Designing a minibinder against a Streptomyces recombinase family protein

The binder covered a largely helical surface, edged by loops, on a recombinase family protein from an unclassified Streptomyces.

Target sequence: MQMRDECGQLELKPLLYGYMRVLSQMSEEEVRGVHARMEAYAQREGYVLASVFHEYAPETQWAFTELVDVVKRSAAHRVVVPALRDLGLSVPLQNALIVHLECVGGAHVVGLDEL

Starting binder, 87 residues: NLDKFIKYLKEFYKLVDKAKKGKLSKEEIKKEIKKLKEIFSEFVSKASVNEEDGSESSEEEKQIRSAFKLIFFDLEAEFIKLLIKAQ

Modelled complex:
């Protein structure tokens, strides 16, 4: 959902969603660091970072499933990940999920490690 | 094997796009839903055989199974939505 100020002077910016795997050894500071990089990307590219989805159980795709649903409902056009491997352990799997998000969700996936 | 399923998925994504543009008939959409279910049934059957062998699935194998379940369910939902609109 897009937010508007009461005065109506702010331009609507497109929504950006983040998605990251959170490994058990990651500290809160490390997670905040990734969020900061996603926020910096959003600012640079003219997006509003609406939310960051955390995948704690990649073997279930629990957070990815929710991401697809939210992207579809919000009509967001961009998803950012720290690295494409956050989506999956192999390149073919990463590609399948990227294509799915593009075709069903309508969003393009960008990896921060490839900028 | 995984590449085979990805190839099938890419074909289905093209068909979803065609259907959104009104280029598939109601009967063609029904055929694609049936084909999608058959391919998913084949995928599930192969996963069940691996579990029956008593070997523990790797983290990658678990992730692949989860991802394809998600993808197939979402694709089926998209085709059903398009079938309803075609009426």
């Amino acid at each position: 959902m897009q937010m508007r100020d009461e005065c109506g002077q702010l331009e609507l910016k497109p929504l950006l969603y983040g998605y990251m795997r959170v490994l058990s050894q990651m500290s809160e500071e490390e997670v905040r660091g990734v969020h900061a990089r996603m926020e910096a990307y959003a600012q640079r590219e003219g997006y509003v970072l609406a939310s960051v989805f955390h995948e704690y159980a990649p073997e279930t795709q629990w957070a990815f499933t929710e991401l697809v649903d939210v992207v579809k409902r919000s009509a967001a056009h961009r998803v950012v990940v720290p690295a494409l491997r956050d989506l999956g352990l192999s390149v073919p799997l990463q590609n399948a999920l990227i294509v799915h998000l593009e075709c069903v969700g309508g969003a393009h996936v960008v990896g921060l490690d490839e900028l | 094997n995984l590449d085979k399923f990805i190839k099938y998925l890419k074909e289905f994504y093209k068909l979803v796009d065609k259907a959104k543009k009104g280029k598939l008939s109601k009967e063609e959409i029904k055929k694609e839903i049936k084909k999608l279910k058959e391919i998913f049934s084949e995928f599930v059957s192969k996963a069940s055989v691996n579990e029956e062998d008593g070997s523990e699935s790797s983290e990658e194998e678990k992730q692949i199974r989860s991802a394809f379940k998600l993808i197939f369910f979402d694709l089926e939902a998209e085709f059903i939505k398009l079938l309803i609109k075609a009426q």

All structures and effects described here came from prediction, and none was measured. Each step altered the current lead, initially the starting binder, and its changes were kept only where stated.

Step 1 made Glu59→Leu in the binder's third helix, where the glutamate had touched target Leu89 and lain near the target's own Glu59. Predicted affinity increased greatly, and this design became the current lead. The leucine rested against target Pro58, Glu59 and Leu89, probably relieving charge repulsion while adding nonpolar contact.

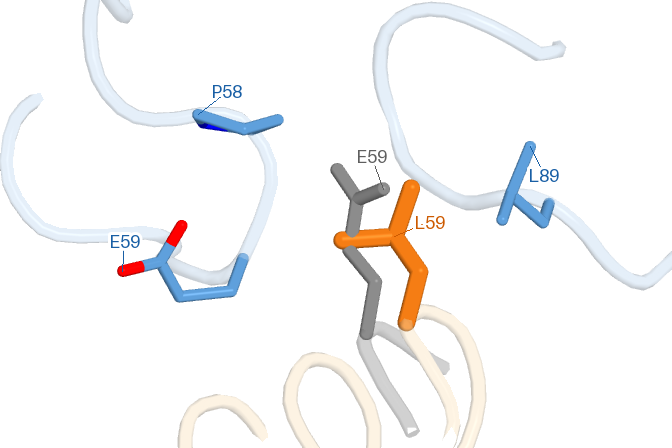
Glu59→Leu beside target Pro58, Glu59 and Leu89, with the old side chain gray, the new one orange and target residues blue. The close-ups each come from a single predicted structure, whose polar contacts are dashed; the text counts only contacts that most of the models share.

Step 2 combined Lys62→Glu and Ala67→Ser. The lysine had touched target Glu59, while the alanine had contacted target Leu97 and made a backbone hydrogen bond with Gln61. Predicted affinity stayed about level. Glu62 still touched target Glu59, and Ser67 hydrogen-bonded to target Gln61 but lost Leu97, so gains and losses may have cancelled.

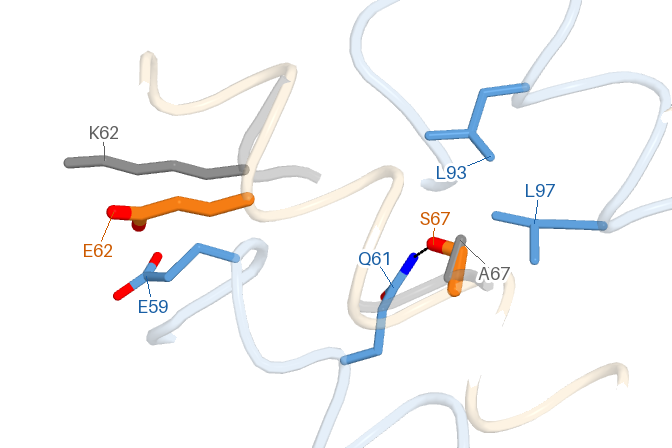
Lys62→Glu and Ala67→Ser near target Glu59, Gln61 and Leu97.

Step 3 paired Leu70→Asn with Glu78→Gly, both in the third helix. The leucine had lain against target Gln61 and Phe64, and the glutamate had touched target Val104 and formed a salt bridge with Lys72. The calculation disfavored the pair. Asn70 hydrogen-bonded to target Thr65, Gly78 made no lasting contact, and binder Asp74 took over the salt bridge. Lost nonpolar contact or glycine's weak helix propensity could have been responsible.

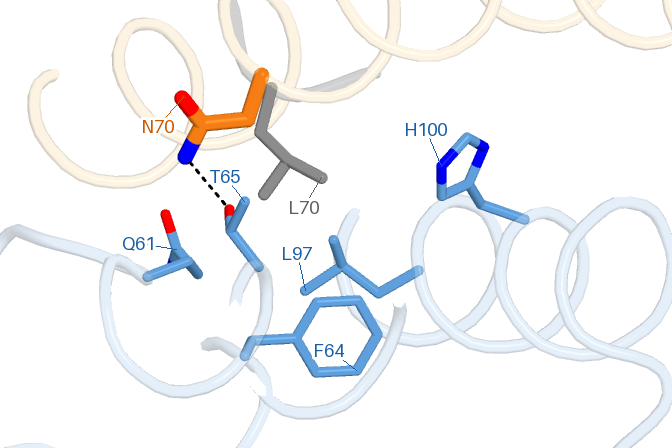
Leu70→Asn near target Gln61, Phe64 and Thr65.

In step 4, Leu2→Val altered an N-terminal residue touching target Pro92, and Ile71→Tyr one touching target His100. This design was predicted to bind far worse. Val2 only grazed the target, while Tyr71 contacted target Ala96, Leu97 and His100 and hydrogen-bonded to the backbone of the first two. The added contacts did not explain the drop, though the ring may have crowded the interface.

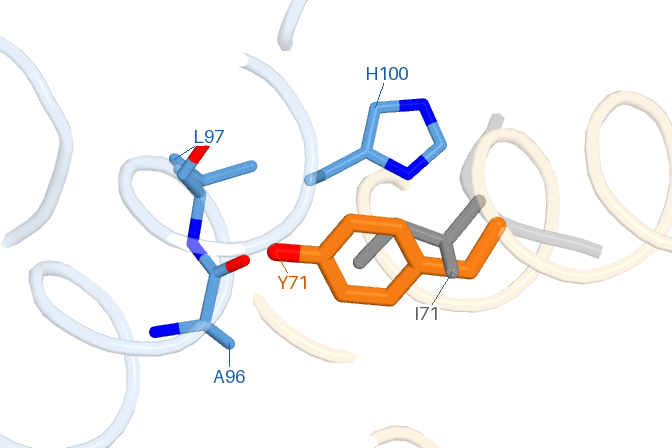
Ile71→Tyr against target Ala96, Leu97 and His100.

Step 5 introduced Gln63→Gly and Glu78→Ile. The glutamine had hydrogen-bonded to the backbone of target Pro58 and Leu89 and touched Glu59, Leu89 and Leu93; the glutamate had met target Lys72 and Val104. Predicted affinity decreased sharply. Gly63 made only faint contact, Ile78 kept target Val104 without the salt bridge, and binder Leu59 lost target Pro58 and Leu89. Removing the glutamine probably loosened its surroundings, although either change could have contributed.

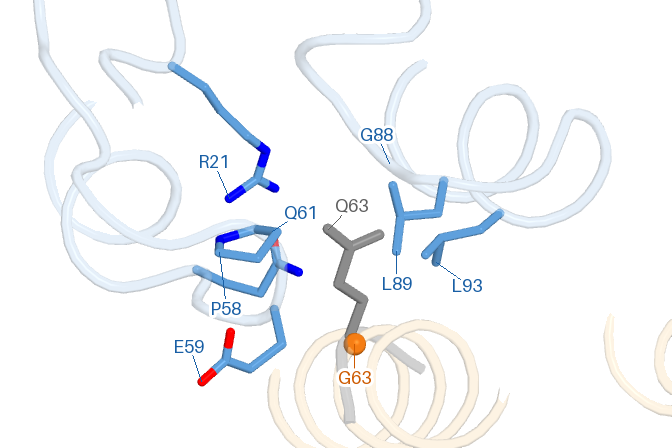
Gln63→Gly among target Pro58, Glu59, Leu89 and Leu93.

Step 6 tried Phe68→Leu, at a binder position with no consistent target contact. The calculation was essentially indifferent. The leucine also stayed clear of the target, which likely explained the tolerance.

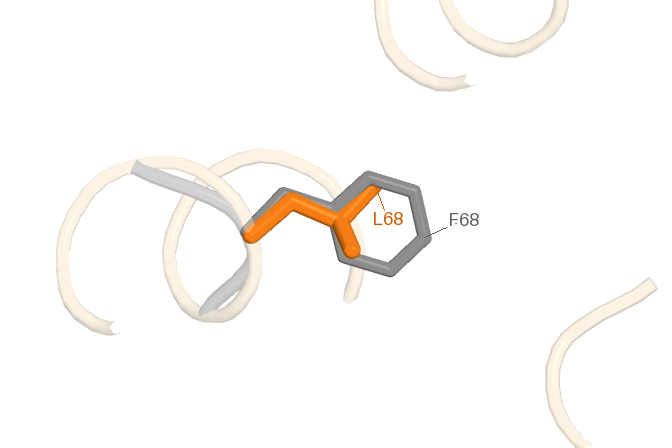
Phe68→Leu, with no target residue close enough to draw.

Step 7 joined Leu59→Ile to Asp74→Glu. The leucine had touched target Pro58, Glu59 and Leu89, and the aspartate had hydrogen-bonded to target His100. The variant was predicted to bind worse. Ile59 kept the same partners, whereas Glu74 traded the hydrogen bond for a salt bridge with target Lys72. That trade, or isoleucine's branching near the backbone, may have been costly.

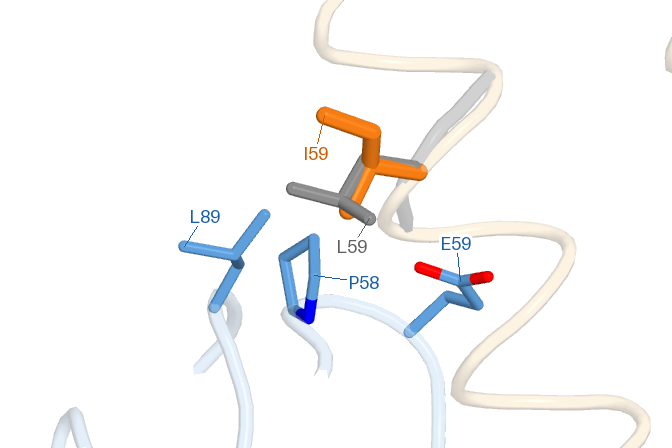
Leu59→Ile beside target Pro58, Glu59 and Leu89.

Step 8 made Tyr13→Phe in the first helix, where the tyrosine had covered target Val99, His100 and Cys103 and hydrogen-bonded to His100. Predicted affinity decreased. Phenylalanine kept those neighbors and added target Val104, but lacked the hydroxyl, whose hydrogen bond apparently mattered in this design.

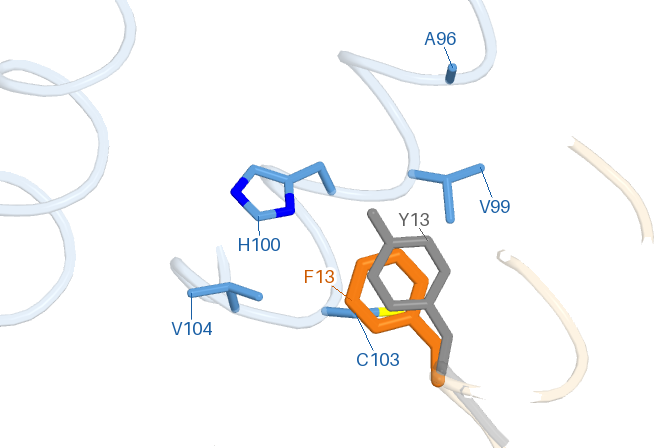
Tyr13→Phe against target Val99, His100, Cys103 and Val104.

Step 9 changed two binder residues that had touched target Pro92, with Leu2→Tyr and Ile6→Leu. The design was predicted to bind about as well as the current lead. Tyr2 had no stable contact and Leu6 only brushed target Pro92 and Ala96, suggesting that this edge contributed little.

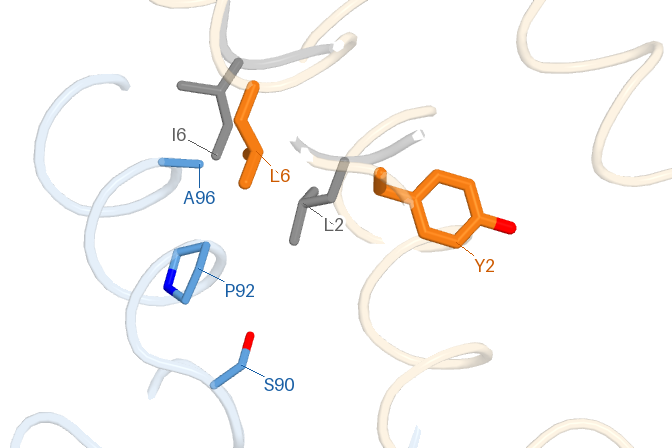
Leu2→Tyr and Ile6→Leu near target Pro92 and Ala96.

Step 10 tested Gln63→Ile, replacing the side chain that bonded to the backbone of target Pro58 and Leu89. The calculation strongly disfavored it. The complex could not be placed reliably, so the new contacts were unknown. Isoleucine's inability to form those hydrogen bonds was a plausible cause.

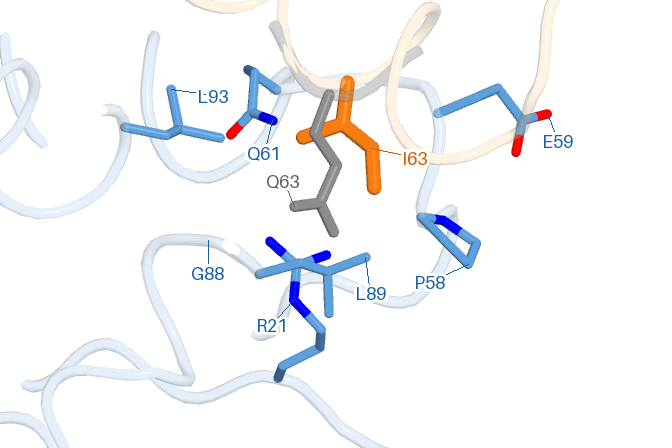
Gln63→Ile with target Pro58, Glu59 and Leu89.

Step 11 brought together Lys10→Met in the first helix and Ser66→Asn in the third. The lysine had lacked a regular target partner, and the serine had hydrogen-bonded to target Gln61. Predicted affinity increased, making this the current lead. Met10 reached target Ala96, and Asn66 hydrogen-bonded to the backbone of target Glu59. Either the new nonpolar contact or the relocated bond could have helped.

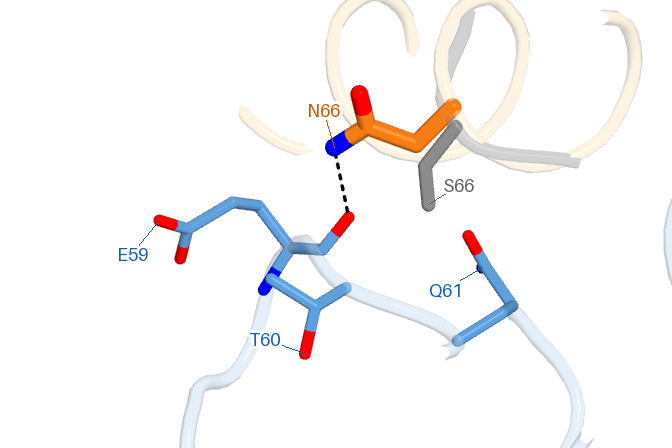
Ser66→Asn beside target Glu59, Thr60 and Gln61.

Step 12 applied Gln63→His and Asp74→Ala, whose original side chains had hydrogen-bonded to the target's Pro58 and Leu89 backbone and to its His100, respectively. The pair was predicted to bind worse. His63 preserved both backbone bonds and added bonding to target Gln61, but Ala74 scarcely reached target His100, and binder Leu59 and Glu60 lost target Leu89 and Ser90. The missing aspartate bond or the ring's bulk may have been the cause.

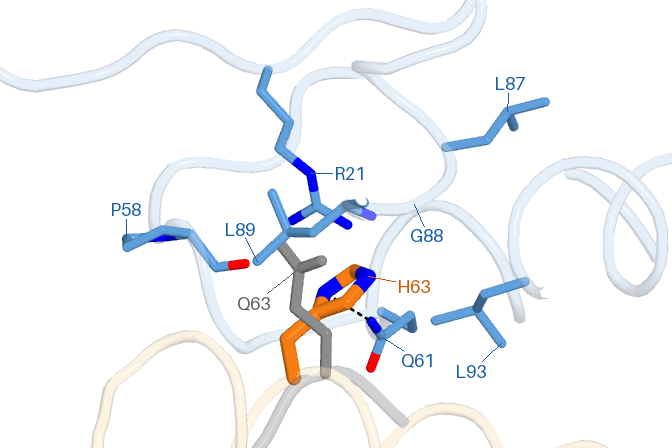
Gln63→His among target Pro58, Gln61, Gly88 and Leu89.

Step 13 coupled Tyr13→Met with Leu59→Trp. The tyrosine had contacted target Val99, His100 and Cys103, and the leucine target Pro58, Glu59 and Leu89. Predicted affinity decreased steeply. Met13 lost target Cys103 and the His100 hydrogen bond, while Trp59 and binder Gln63 both lost close contact with target Leu89. Tryptophan may have been too large, though its effect was not isolated.

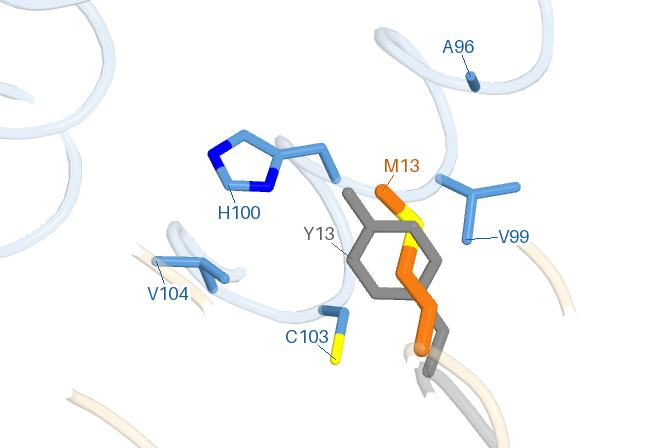
Tyr13→Met against target Val99, His100 and Cys103.

Step 14 repeated Tyr13→Phe, now alongside Met10 and Asn66, with the tyrosine still hydrogen-bonded to target His100. This time predicted affinity hardly moved. Phenylalanine retained target Val99, His100 and Cys103 without the bond. The hydroxyl's value therefore seemed to depend on the rest of the binder, for reasons the contacts left unclear.

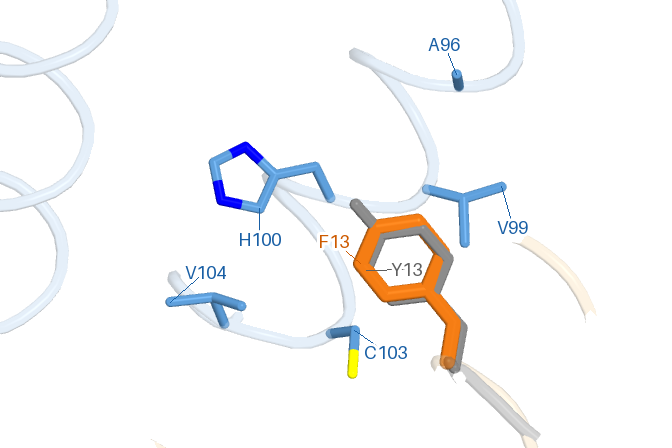
Tyr13→Phe beside target Val99, His100 and Cys103.

Step 15 made Leu2→Phe and Phe73→Lys, at two positions without persistent target contact in the current lead. The calculation favored the pair, and this design became the current lead. Neither new residue engaged the target, so contacts offered no explanation; an effect on the binder's own fold was possible.

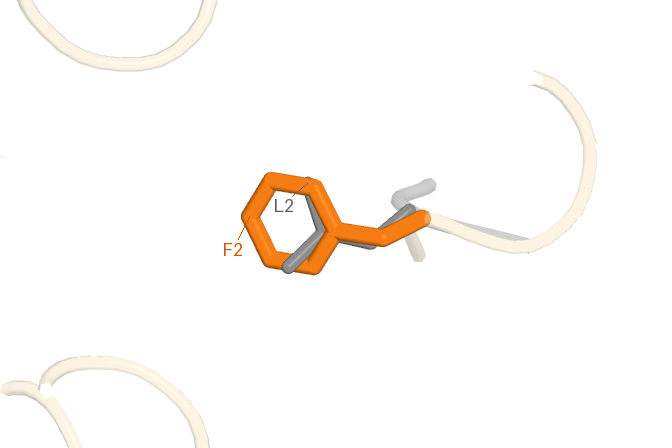
Leu2→Phe, with no target residue close enough to draw.

Step 16 placed Lys14→Gly and Asp17→Arg in the first helix. The lysine had stood apart from the target, and the aspartate had just grazed target Cys103. Predicted affinity was little changed. Arg17 lay against target Cys103 and Gly14 touched nothing on the target, while binder Lys62, Leu70 and Glu78 each lost a contact, perhaps offsetting any gain.

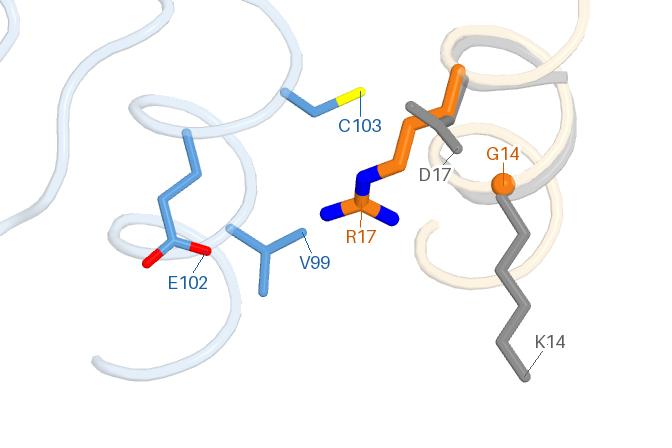
Lys14→Gly and Asp17→Arg near target Val99, Glu102 and Cys103.

The best design came from step 15 and carried Leu2→Phe, Lys10→Met, Glu59→Leu, Ser66→Asn and Phe73→Lys. It was predicted to bind far better than the starting binder, with a confidently modelled interface.

Final binder: NFDKFIKYLMEFYKLVDKAKKGKLSKEEIKKEIKKLKEIFSEFVSKASVNEEDGSESSLEEKQIRNAFKLIFKDLEAEFIKLLIKAQ

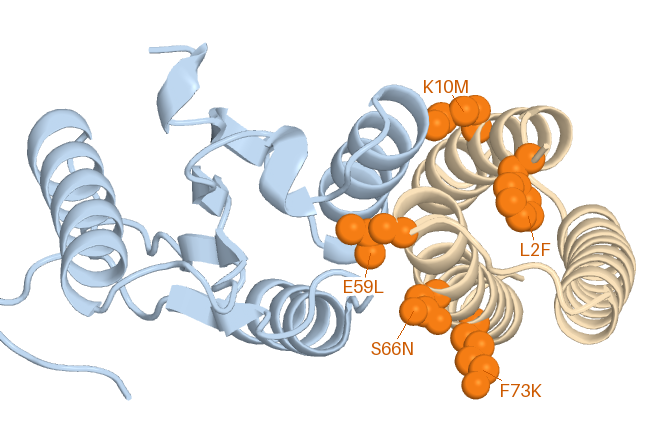
The final complex, with the target pale blue, the binder pale orange and side chains that differ from the start as orange spheres.

Against this target, the predictions favored a medium-sized nonpolar residue, leucine, at binder position 59, facing target Pro58, Glu59 and Leu89. Beside it they favored Gln63, bonding to the target backbone. Around target His100 they favored an aromatic ring at binder position 13, most safely tyrosine. They also favored keeping binder Leu70, Ile71, Asp74 and Glu78, which spanned target Phe64, His100 and Lys72, though these were changed only in pairs. Binder Met10 with Asn66, and Phe2 with Lys73, were likewise supported only as pairs.

The clearest things to avoid were glutamate at binder position 59 and isoleucine at 63. Designs with glycine at 63, tryptophan at 59 or tyrosine at 71 were also strongly disfavored, each in company with a second change.